The target is the transcriptional regulator MraZ from Sphingobacterium.

Target sequence: MTQLIGEFECKLDAKGRMVLPAALKRQMPHVERDGLVVNRGFEKHLVFYPREEWDLMTAKLAKLNQFDPKVRAFVRAFTRGASELTLDAAGRVLLPKSLLEFAGITTELVLACQFNKIEVWSKQGYDDLMGDGGIEDISALAAEVMGDIDFGM

Starting minibinder: GPPPPEQRWIVRFWYRDYDTQEWVYMELETLATSEEDVRELIDLILPPYGPNAPRIESVVNIDELEAAQ

The two are predicted to dock like this:
């Protein structure tokens, strides 16, 4: 399974648990058996990996020249803080507090599927990402790029 | 037919370090069966699209380069 689809609004309970949406579970047929891996994202968000996707990725990382210190540092930076998530009987996963703090997630969050993995954003962080800034930023960027072309004539 | 042999590849690229927000140059040596296999590794590790996507400079098969001497 390499194409996950959807956006899902979720809430954390007081202990930091969230119910995995049923529609998302259906796209990951082994998730109750194998679980997920959660790690930091490249921006202020987390990433859920289906276990099989995480295993594929780490198998490819193992092909790097591990005797090279730069390779080892790169691999450690990517894997540092990754945590296994197991679904409980109610279909919930417990998110590590340190990762929640990294992503600024307190109560409301959005799961946004991106190909073979799931980005996890605070609701506010997701709204900021998807707000009016996207349309206005595109227009402002286009104006900056095109401004040099038309001047002088 | 038989599976293609793994060979030694070097990928040279720039990536965005999210802690420092600076572009960092990196060379990684890996075993791979093809250039696409190497590019797939980069796409699994780093954001494949958007303004922070890595900028791949070269992908070189070392074993083929050495054998051409």
């Amino acid at each position: 399974m390499t194409q996950l689809i959807g956006e899902f609004e979720c809430k954390l309970d007081a202990k930091g648990r969230m119910v995995l949406p049923a529609a998302l579970k259906r796209q990951m047929p082994h998730v109750e058996r194998d679980g997920l891996v959660v790690n930091r994202g490249f921006e202020k968000h987390l990433v859920f990996y289906p276990r099989e996707e995480w295993d594929l990725m780490t198998a490819k990382l193992a092909k790097l020249n591990q005797f090279d210190p730069k390779v080892r540092a790169f691999v450690r930076a990517f894997t540092r803080g990754a945590s296994e998530l197991t679904l409980d009987a109610a279909g919930r996963v417990l998110l590590p507090k340190s990762l929640l703090e990294f992503a600024g997630i307190t109560t409301e969050l959005v799961l946004a599927c991106q190909f073979n993995k799931i980005e996890v954003w605070s609701k506010q962080g997701y709204d900021d990402l998807m707000g009016d800034g996207g349309i206005e930023d595109i227009s402002a960027l286009a104006a900056e790029v095109m401004g040099d072309i038309d001047f002088g004539m | 037919g038989p599976p293609p042999p793994e060979q030694r590849w070097i990928v040279r690229f720039w990536y965005r370090d999210y802690d420092t927000q600076e572009w960092v140059y990196m060379e990684l040596e890996t075993l791979a069966t093809s250039e696409e296999d190497v590019r797939e590794l980069i796409d699994l590790i780093l954001p494949p699209y958007g303004p922070n996507a890595p900028r791949i400079e070269s992908v070189v098969n070392i074993d083929e380069l050495e054998a051409a001497q």

Every structure and every effect on binding described here comes from computation, not experiment.

What does p.Glu6Arg + p.Arg16Lys do to the starting design, our first baseline? Binder Glu6 forms a salt bridge with target Lys63, and binder Arg16 grazes target Phe42.

Prediction: The candidate is less likely to bind, and the model cannot place it reliably. Arginine at position 6 may repel the lysine that glutamate attracts.

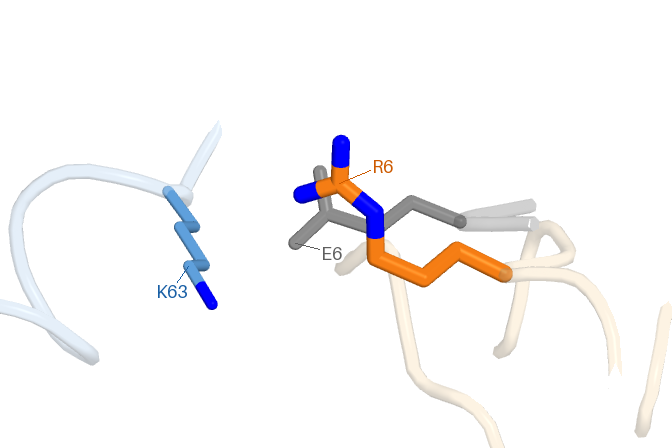
The p.Glu6Arg change beside target Lys63, with the old side chain gray, the new one orange and target residues blue. Each close-up shows one of several predicted models, with close polar atoms joined by dashes; only those that persist from model to model count as bonds in the text.

What about p.Leu28Arg + p.Leu31Phe, on the binder's second strand? Leu28 rests against target Leu64, Val71 and Phe74, while Leu31 pairs backbones with target Lys63.

Prediction: Binding is less likely, with no dependable pose. A charge probably suits that hydrophobic patch poorly.

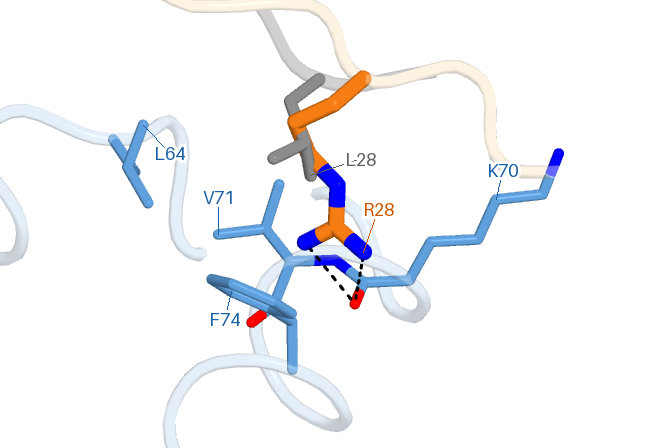
The p.Leu28Arg change with target Leu64, Lys70, Val71 and Phe74.

How does p.Glu29Leu + p.Pro47Gly + p.Tyr49Met fare? Binder Glu29 pairs backbones with target Asn65, and loop residues Pro47 and Tyr49 touch target Phe42 and Phe115, respectively.

Prediction: This candidate is less likely to bind, and its placement is uncertain. Removing the proline and tyrosine rings may loosen the loop.

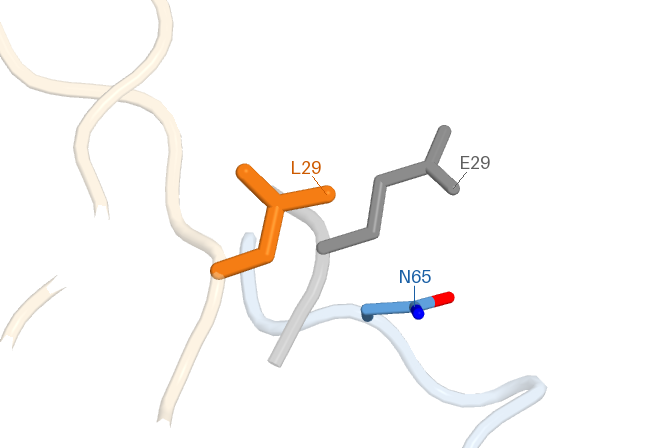
The p.Glu29Leu change beside target Asn65.

What follows from p.Tyr18Arg + p.Met26Phe + p.Leu31Asn? Binder Tyr18 meets target Arg40, Phe42 and Phe102, Met26 touches target Phe74, and Leu31 bonds to target Lys63.

Prediction: The model finds binding about as likely, so the baseline stays. Arg18 hydrogen-bonds to the target backbone but approaches the like charge of target Arg40. Phe26 adds target Lys70, while the backbone pairing at binder positions 29 and 31 disappears. Gains and losses may cancel.

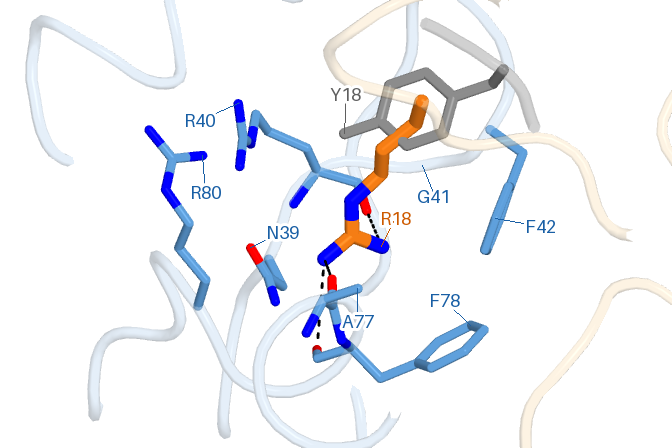
The p.Tyr18Arg change with target Arg40, Phe42, Ala77 and Phe78.

What happens with p.Pro47Glu + p.Ala68Glu? Binder Pro47 lies against target Phe42, while Ala68, in the second helix, has no lasting contact.

Prediction: Binding becomes less likely, and no reliable complex emerges. Glutamate may be a poor substitute for proline against an aromatic ring.

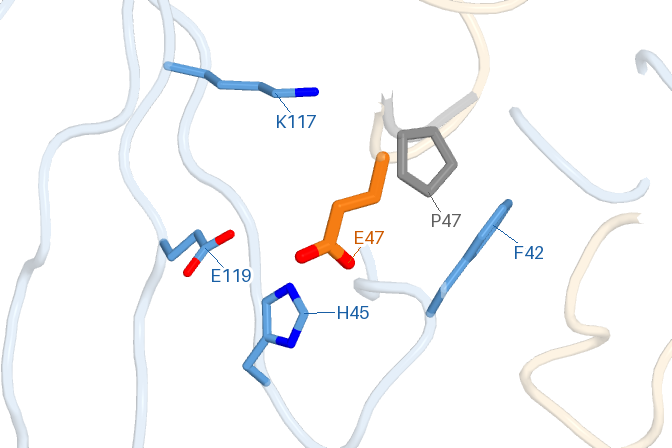
The p.Pro47Glu change with target Phe42, His45, Lys117 and Glu119.

And p.Arg16Tyr + p.Leu28Tyr? Binder Arg16 brushes target Phe42, and Leu28 covers target Leu64, Val71 and Phe74.

Prediction: By the model, this candidate is less likely to bind. Without a trustworthy pose, contacts cannot say why.

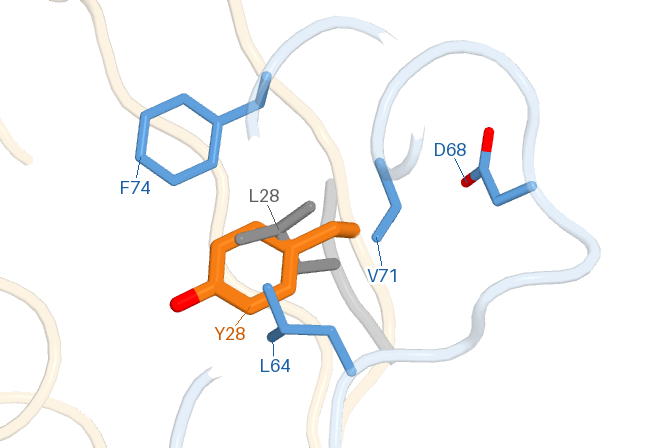
The p.Leu28Tyr change with target Leu64, Asp68, Val71 and Phe74.

What would you expect of p.Leu28Phe + p.Ile45Ala? Binder Leu28 covers that same patch, and Ile45, in the first helix, touches target Leu61, Phe74 and Phe78.

Prediction: Binding is less likely, and the pose is unresolved. Alanine may be too small to fill the space that isoleucine leaves.

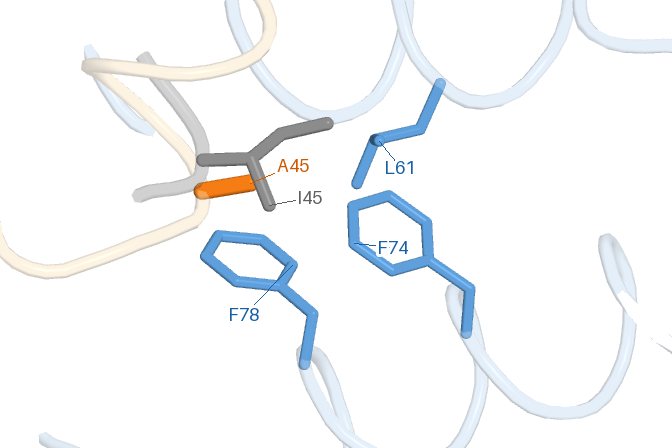
The p.Ile45Ala change with target Leu61, Phe74 and Phe78.

Where does p.Gln21Arg + p.Glu29Leu + p.Leu44Phe lead? Binder Gln21 has no stable partner, Glu29 pairs backbones with target Asn65, and helix residue Leu44 touches target Met57 and Lys60.

Prediction: The candidate is far more likely to bind, by the model, and becomes the baseline. Phe44 nestles among target Tyr49, Glu53, Trp54, Met57, Phe78 and Asn116, its backbone bonding to target Lys117. Arg21 forms a salt bridge with target Glu43 and bonds to the backbone of target Phe42, while Leu29 only skims the target. Filling an aromatic pocket and pairing charges plausibly both help, though neither is isolated here.

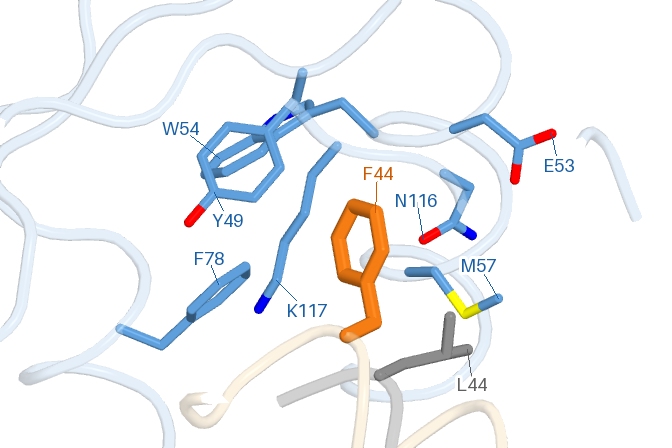
The p.Leu44Phe change with target Tyr49, Trp54, Met57, Phe78 and Asn116.

What of p.Tyr18Gln + p.Ile45Val? Binder Tyr18 now lies against target Gly41 and Phe42, and Ile45 against target Leu61, Phe74 and Phe78.

Prediction: Binding is more likely, and both changes enter the baseline. Gln18 keeps target Phe42 and hydrogen-bonds to the backbone of target Gly41, while Val45 retains isoleucine's partners. The benefit may come from adding a polar bond while preserving the packing.

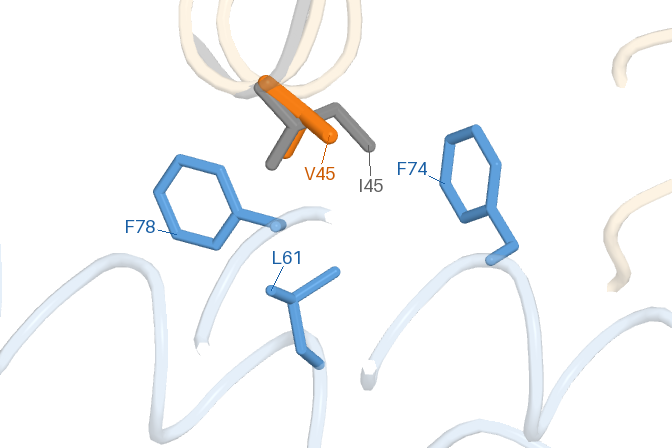
The p.Ile45Val change with target Leu61, Phe74 and Phe78.

How about p.Met26Glu + p.Asp37His + p.Pro48Val? Binder Met26 touches target Lys70 and Phe74, Asp37 forms a salt bridge with target Lys60, and Pro48 meets target Gln114, Phe115 and Lys117.

Prediction: The model makes binding far less likely and finds no convincing pose. A charge beside target Phe74, the removal of an acid and a looser loop could all contribute.

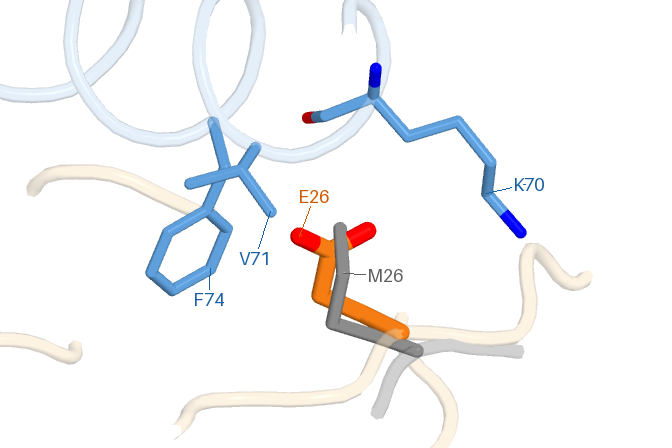
The p.Met26Glu change, laid onto the baseline's pose, with target Lys70, Val71 and Phe74.

What does p.Leu28Trp + p.Asp43Gln bring? Binder Leu28 sits on target Leu64, Val71 and Phe74, and Asp43 bonds through its backbone to target Lys117.

Prediction: This candidate is more likely to bind and takes over as the baseline. Trp28 covers the same patch, Gln43 keeps the bond and adds target Phe115, and binder Leu29 now pairs backbones with target Asn65. The broad indole may seat the strand better, although Gln43 could share the credit.

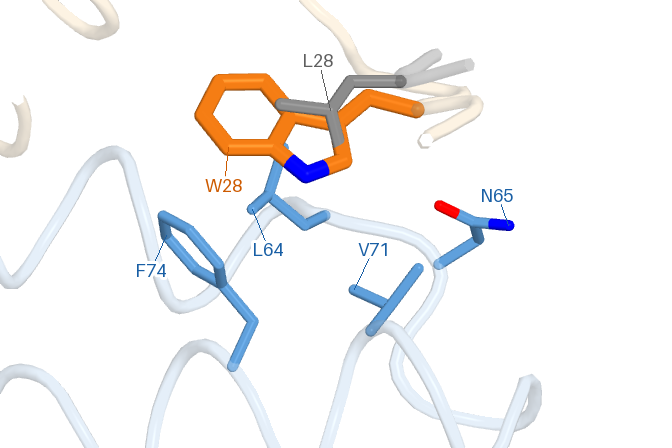
The p.Leu28Trp change with target Leu64, Asn65, Val71 and Phe74.

What comes of p.Glu40Asp + p.Leu41Met + p.Leu46Glu? Binder Glu40 forms a salt bridge with target Lys60, Leu41 touches target Met57, Lys60 and Leu61, and Leu46 meets target Phe74 and Lys117.

Prediction: Binding is far less likely. Asp40 loses the bridge, Met41 keeps only target Lys60, and Glu46 gives up target Phe74 while forming a salt bridge with target Lys117. The new charge pair apparently cannot repay the lost packing.

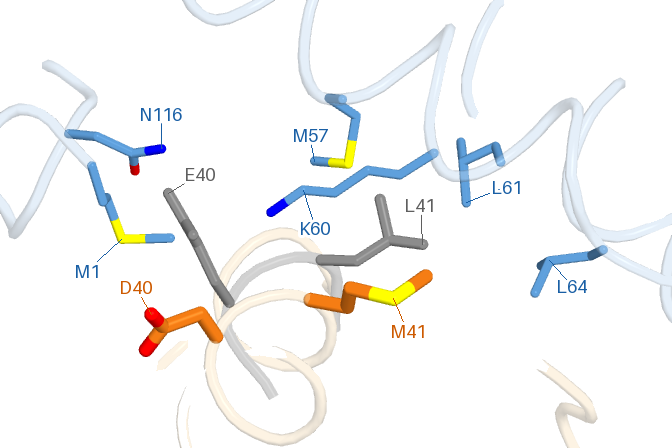
The p.Glu40Asp + p.Leu41Met changes with target Met1, Met57, Lys60 and Leu61.

And p.Ile10Leu + p.Ser58Glu? These binder residues, on the first and third strands, make no persistent contact with the target.

Prediction: The candidate is about as likely to bind as the baseline, which stays. Neither new side chain engages the target, which probably explains the similar result.

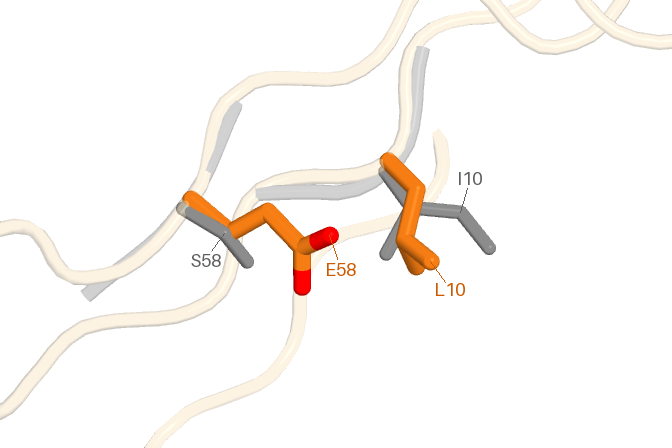
The p.Ile10Leu + p.Ser58Glu changes, with no target residue close enough to draw.

How does p.Arg16Tyr + p.Tyr49Arg compare? Binder Arg16 now leans on target Phe42, and binder Tyr49 on target Phe115.

Prediction: The model judges binding less likely. Arg49 hydrogen-bonds to target Gln114, but Tyr16 hardly reaches target Phe42, and binder Gln18 and Arg21 lose their bonds to the target backbone. Poorer contact around both phenylalanines seems responsible.

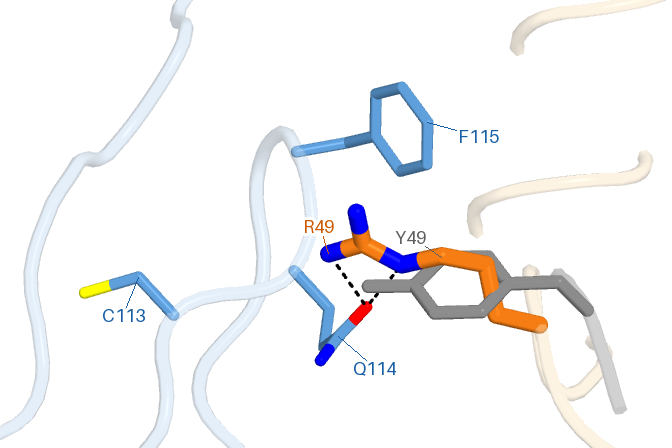
The binder's p.Tyr49Arg change with target Cys113, Gln114 and Phe115.

What is the effect of p.Glu27Asp + p.Phe44Asn? Binder Glu27 grazes target Asn65 and Val71, while Phe44 fills the pocket lined by target Tyr49, Trp54 and Phe78.

Prediction: This candidate is less likely to bind. Asn44 loses those aromatic partners, and Asp27 sits near target Asp68. An underfilled pocket and charge repulsion are both plausible costs.

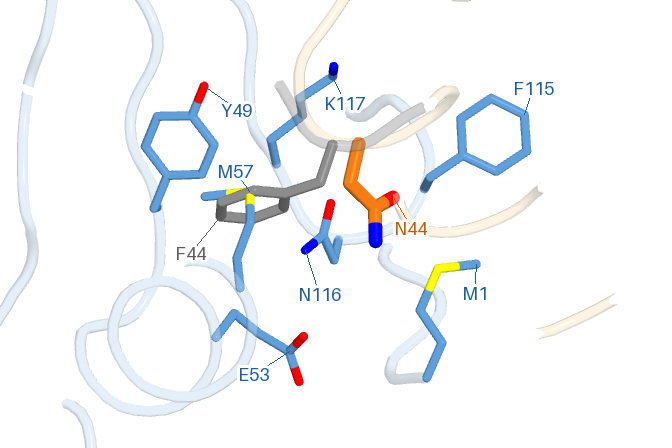
The p.Phe44Asn change with target Tyr49, Met57, Asn116 and Lys117.

What about p.Glu6Arg + p.Leu46Phe + p.Pro48Asn? Binder Glu6 pairs with target Lys63, Leu46 touches target Phe74, and Pro48 meets target Phe115 and Lys117.

Prediction: Binding comes out less likely. Phe46 keeps leucine's contacts, but Arg6 faces the like charge of target Lys63, Asn48 loses target Lys117, and binder Asp37 loses its salt bridge. The charge reversal may again be a liability.

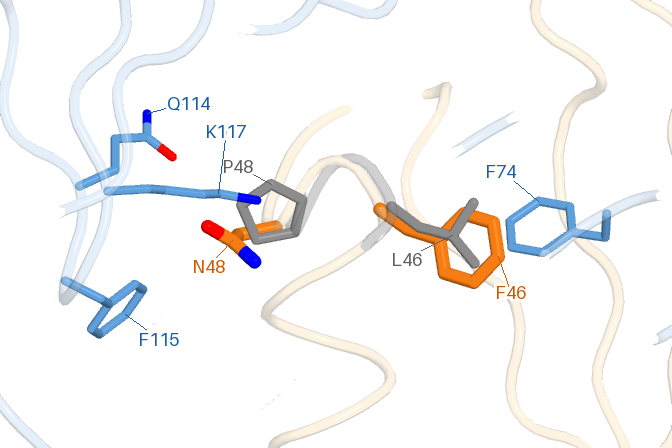
The p.Leu46Phe + p.Pro48Asn changes with target Phe74, Gln114, Phe115 and Lys117.

Where does p.Leu41Glu + p.Phe44Val + p.Val45Leu take us? Binder Leu41 touches target Met57, Lys60 and Leu61, Phe44 occupies the aromatic pocket, and Val45 meets target Leu61, Phe74 and Phe78.

Prediction: By the model, the candidate is far less likely to bind. Glu41 retains only target Lys60, Val44 reaches only target Met1 and Met57, and Leu45 trades target Phe74 for Met57. The helix appears to lose much of its hydrophobic fit.

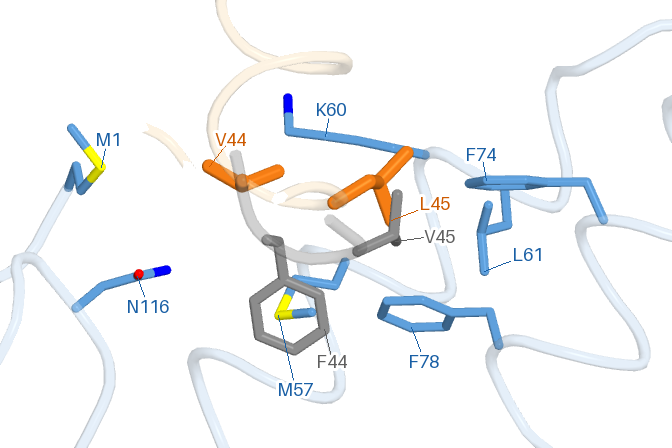
The p.Phe44Val + p.Val45Leu changes with target Met1, Met57, Leu61, Phe74 and Phe78.

What happens with p.Gln18Tyr + p.Phe44Leu, which restores the starting residues? Binder Gln18 bonds to target Gly41 and touches target Phe42, and Phe44 sits in the aromatic pocket.

Prediction: Binding is less likely. Tyr18 lacks the hydrogen bond, and Leu44 does not pack against target Tyr49, Trp54 or Phe78. This fits a preference for a ring at position 44, though that position never changes alone.

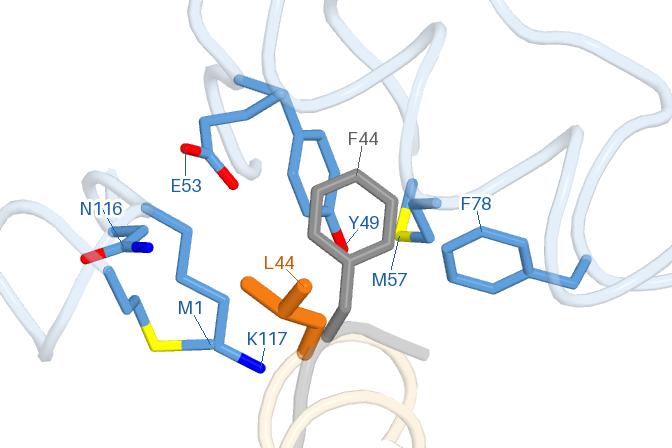
The p.Phe44Leu change with target Tyr49, Met57, Phe78, Asn116 and Lys117.

The best design overall carries p.Tyr18Gln + p.Gln21Arg + p.Leu28Trp + p.Glu29Leu + p.Asp43Gln + p.Leu44Phe + p.Ile45Val. The model is confident of its interface and finds it far more likely to bind than the start.

Final sequence: GPPPPEQRWIVRFWYRDQDTREWVYMEWLTLATSEEDVRELIQFVLPPYGPNAPRIESVVNIDELEAAQ

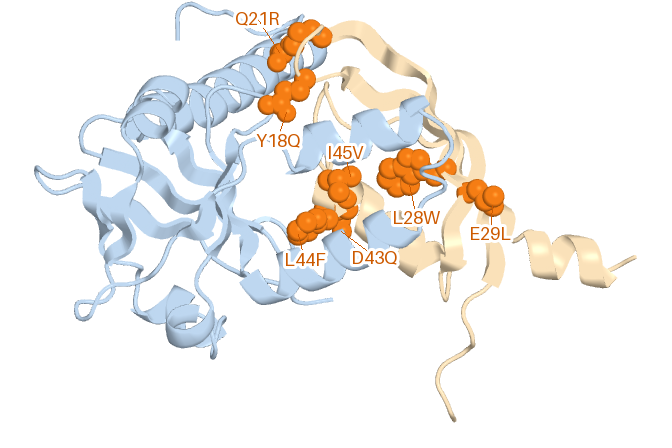
The final complex, with the target pale blue, the binder pale orange and side chains that differ from the start as orange spheres.

So what does MraZ want from a binder? The predictions favor a hydrophobic helix face, with Phe44 in the pocket of target Tyr49, Trp54, Met57 and Phe78, flanked by the binder's aliphatic Leu41, Val45 and Leu46. Alongside, they favor nonpolar Met26 and Trp28 over target Val71 and Phe74, on a strand that pairs backbones with target Asn65. A ring at position 28 is no guarantee, since candidates carrying tyrosine or phenylalanine there fall behind.

Around this core, the predictions favor binder Gln18 and Arg21 bonding to the target loop from Gly41 to Glu43, and binder Pro47, Pro48 and Tyr49 covering target Phe42 and Phe115. Acids at binder positions 6, 37 and 40 complement target Lys63 and Lys60. The predictions disfavor charges at binder positions 26, 28, 41, 46 and 47, a positive charge at 6, smaller side chains at 44 and alanine at 45. Because every candidate combines changes, each of these preferences remains an inference.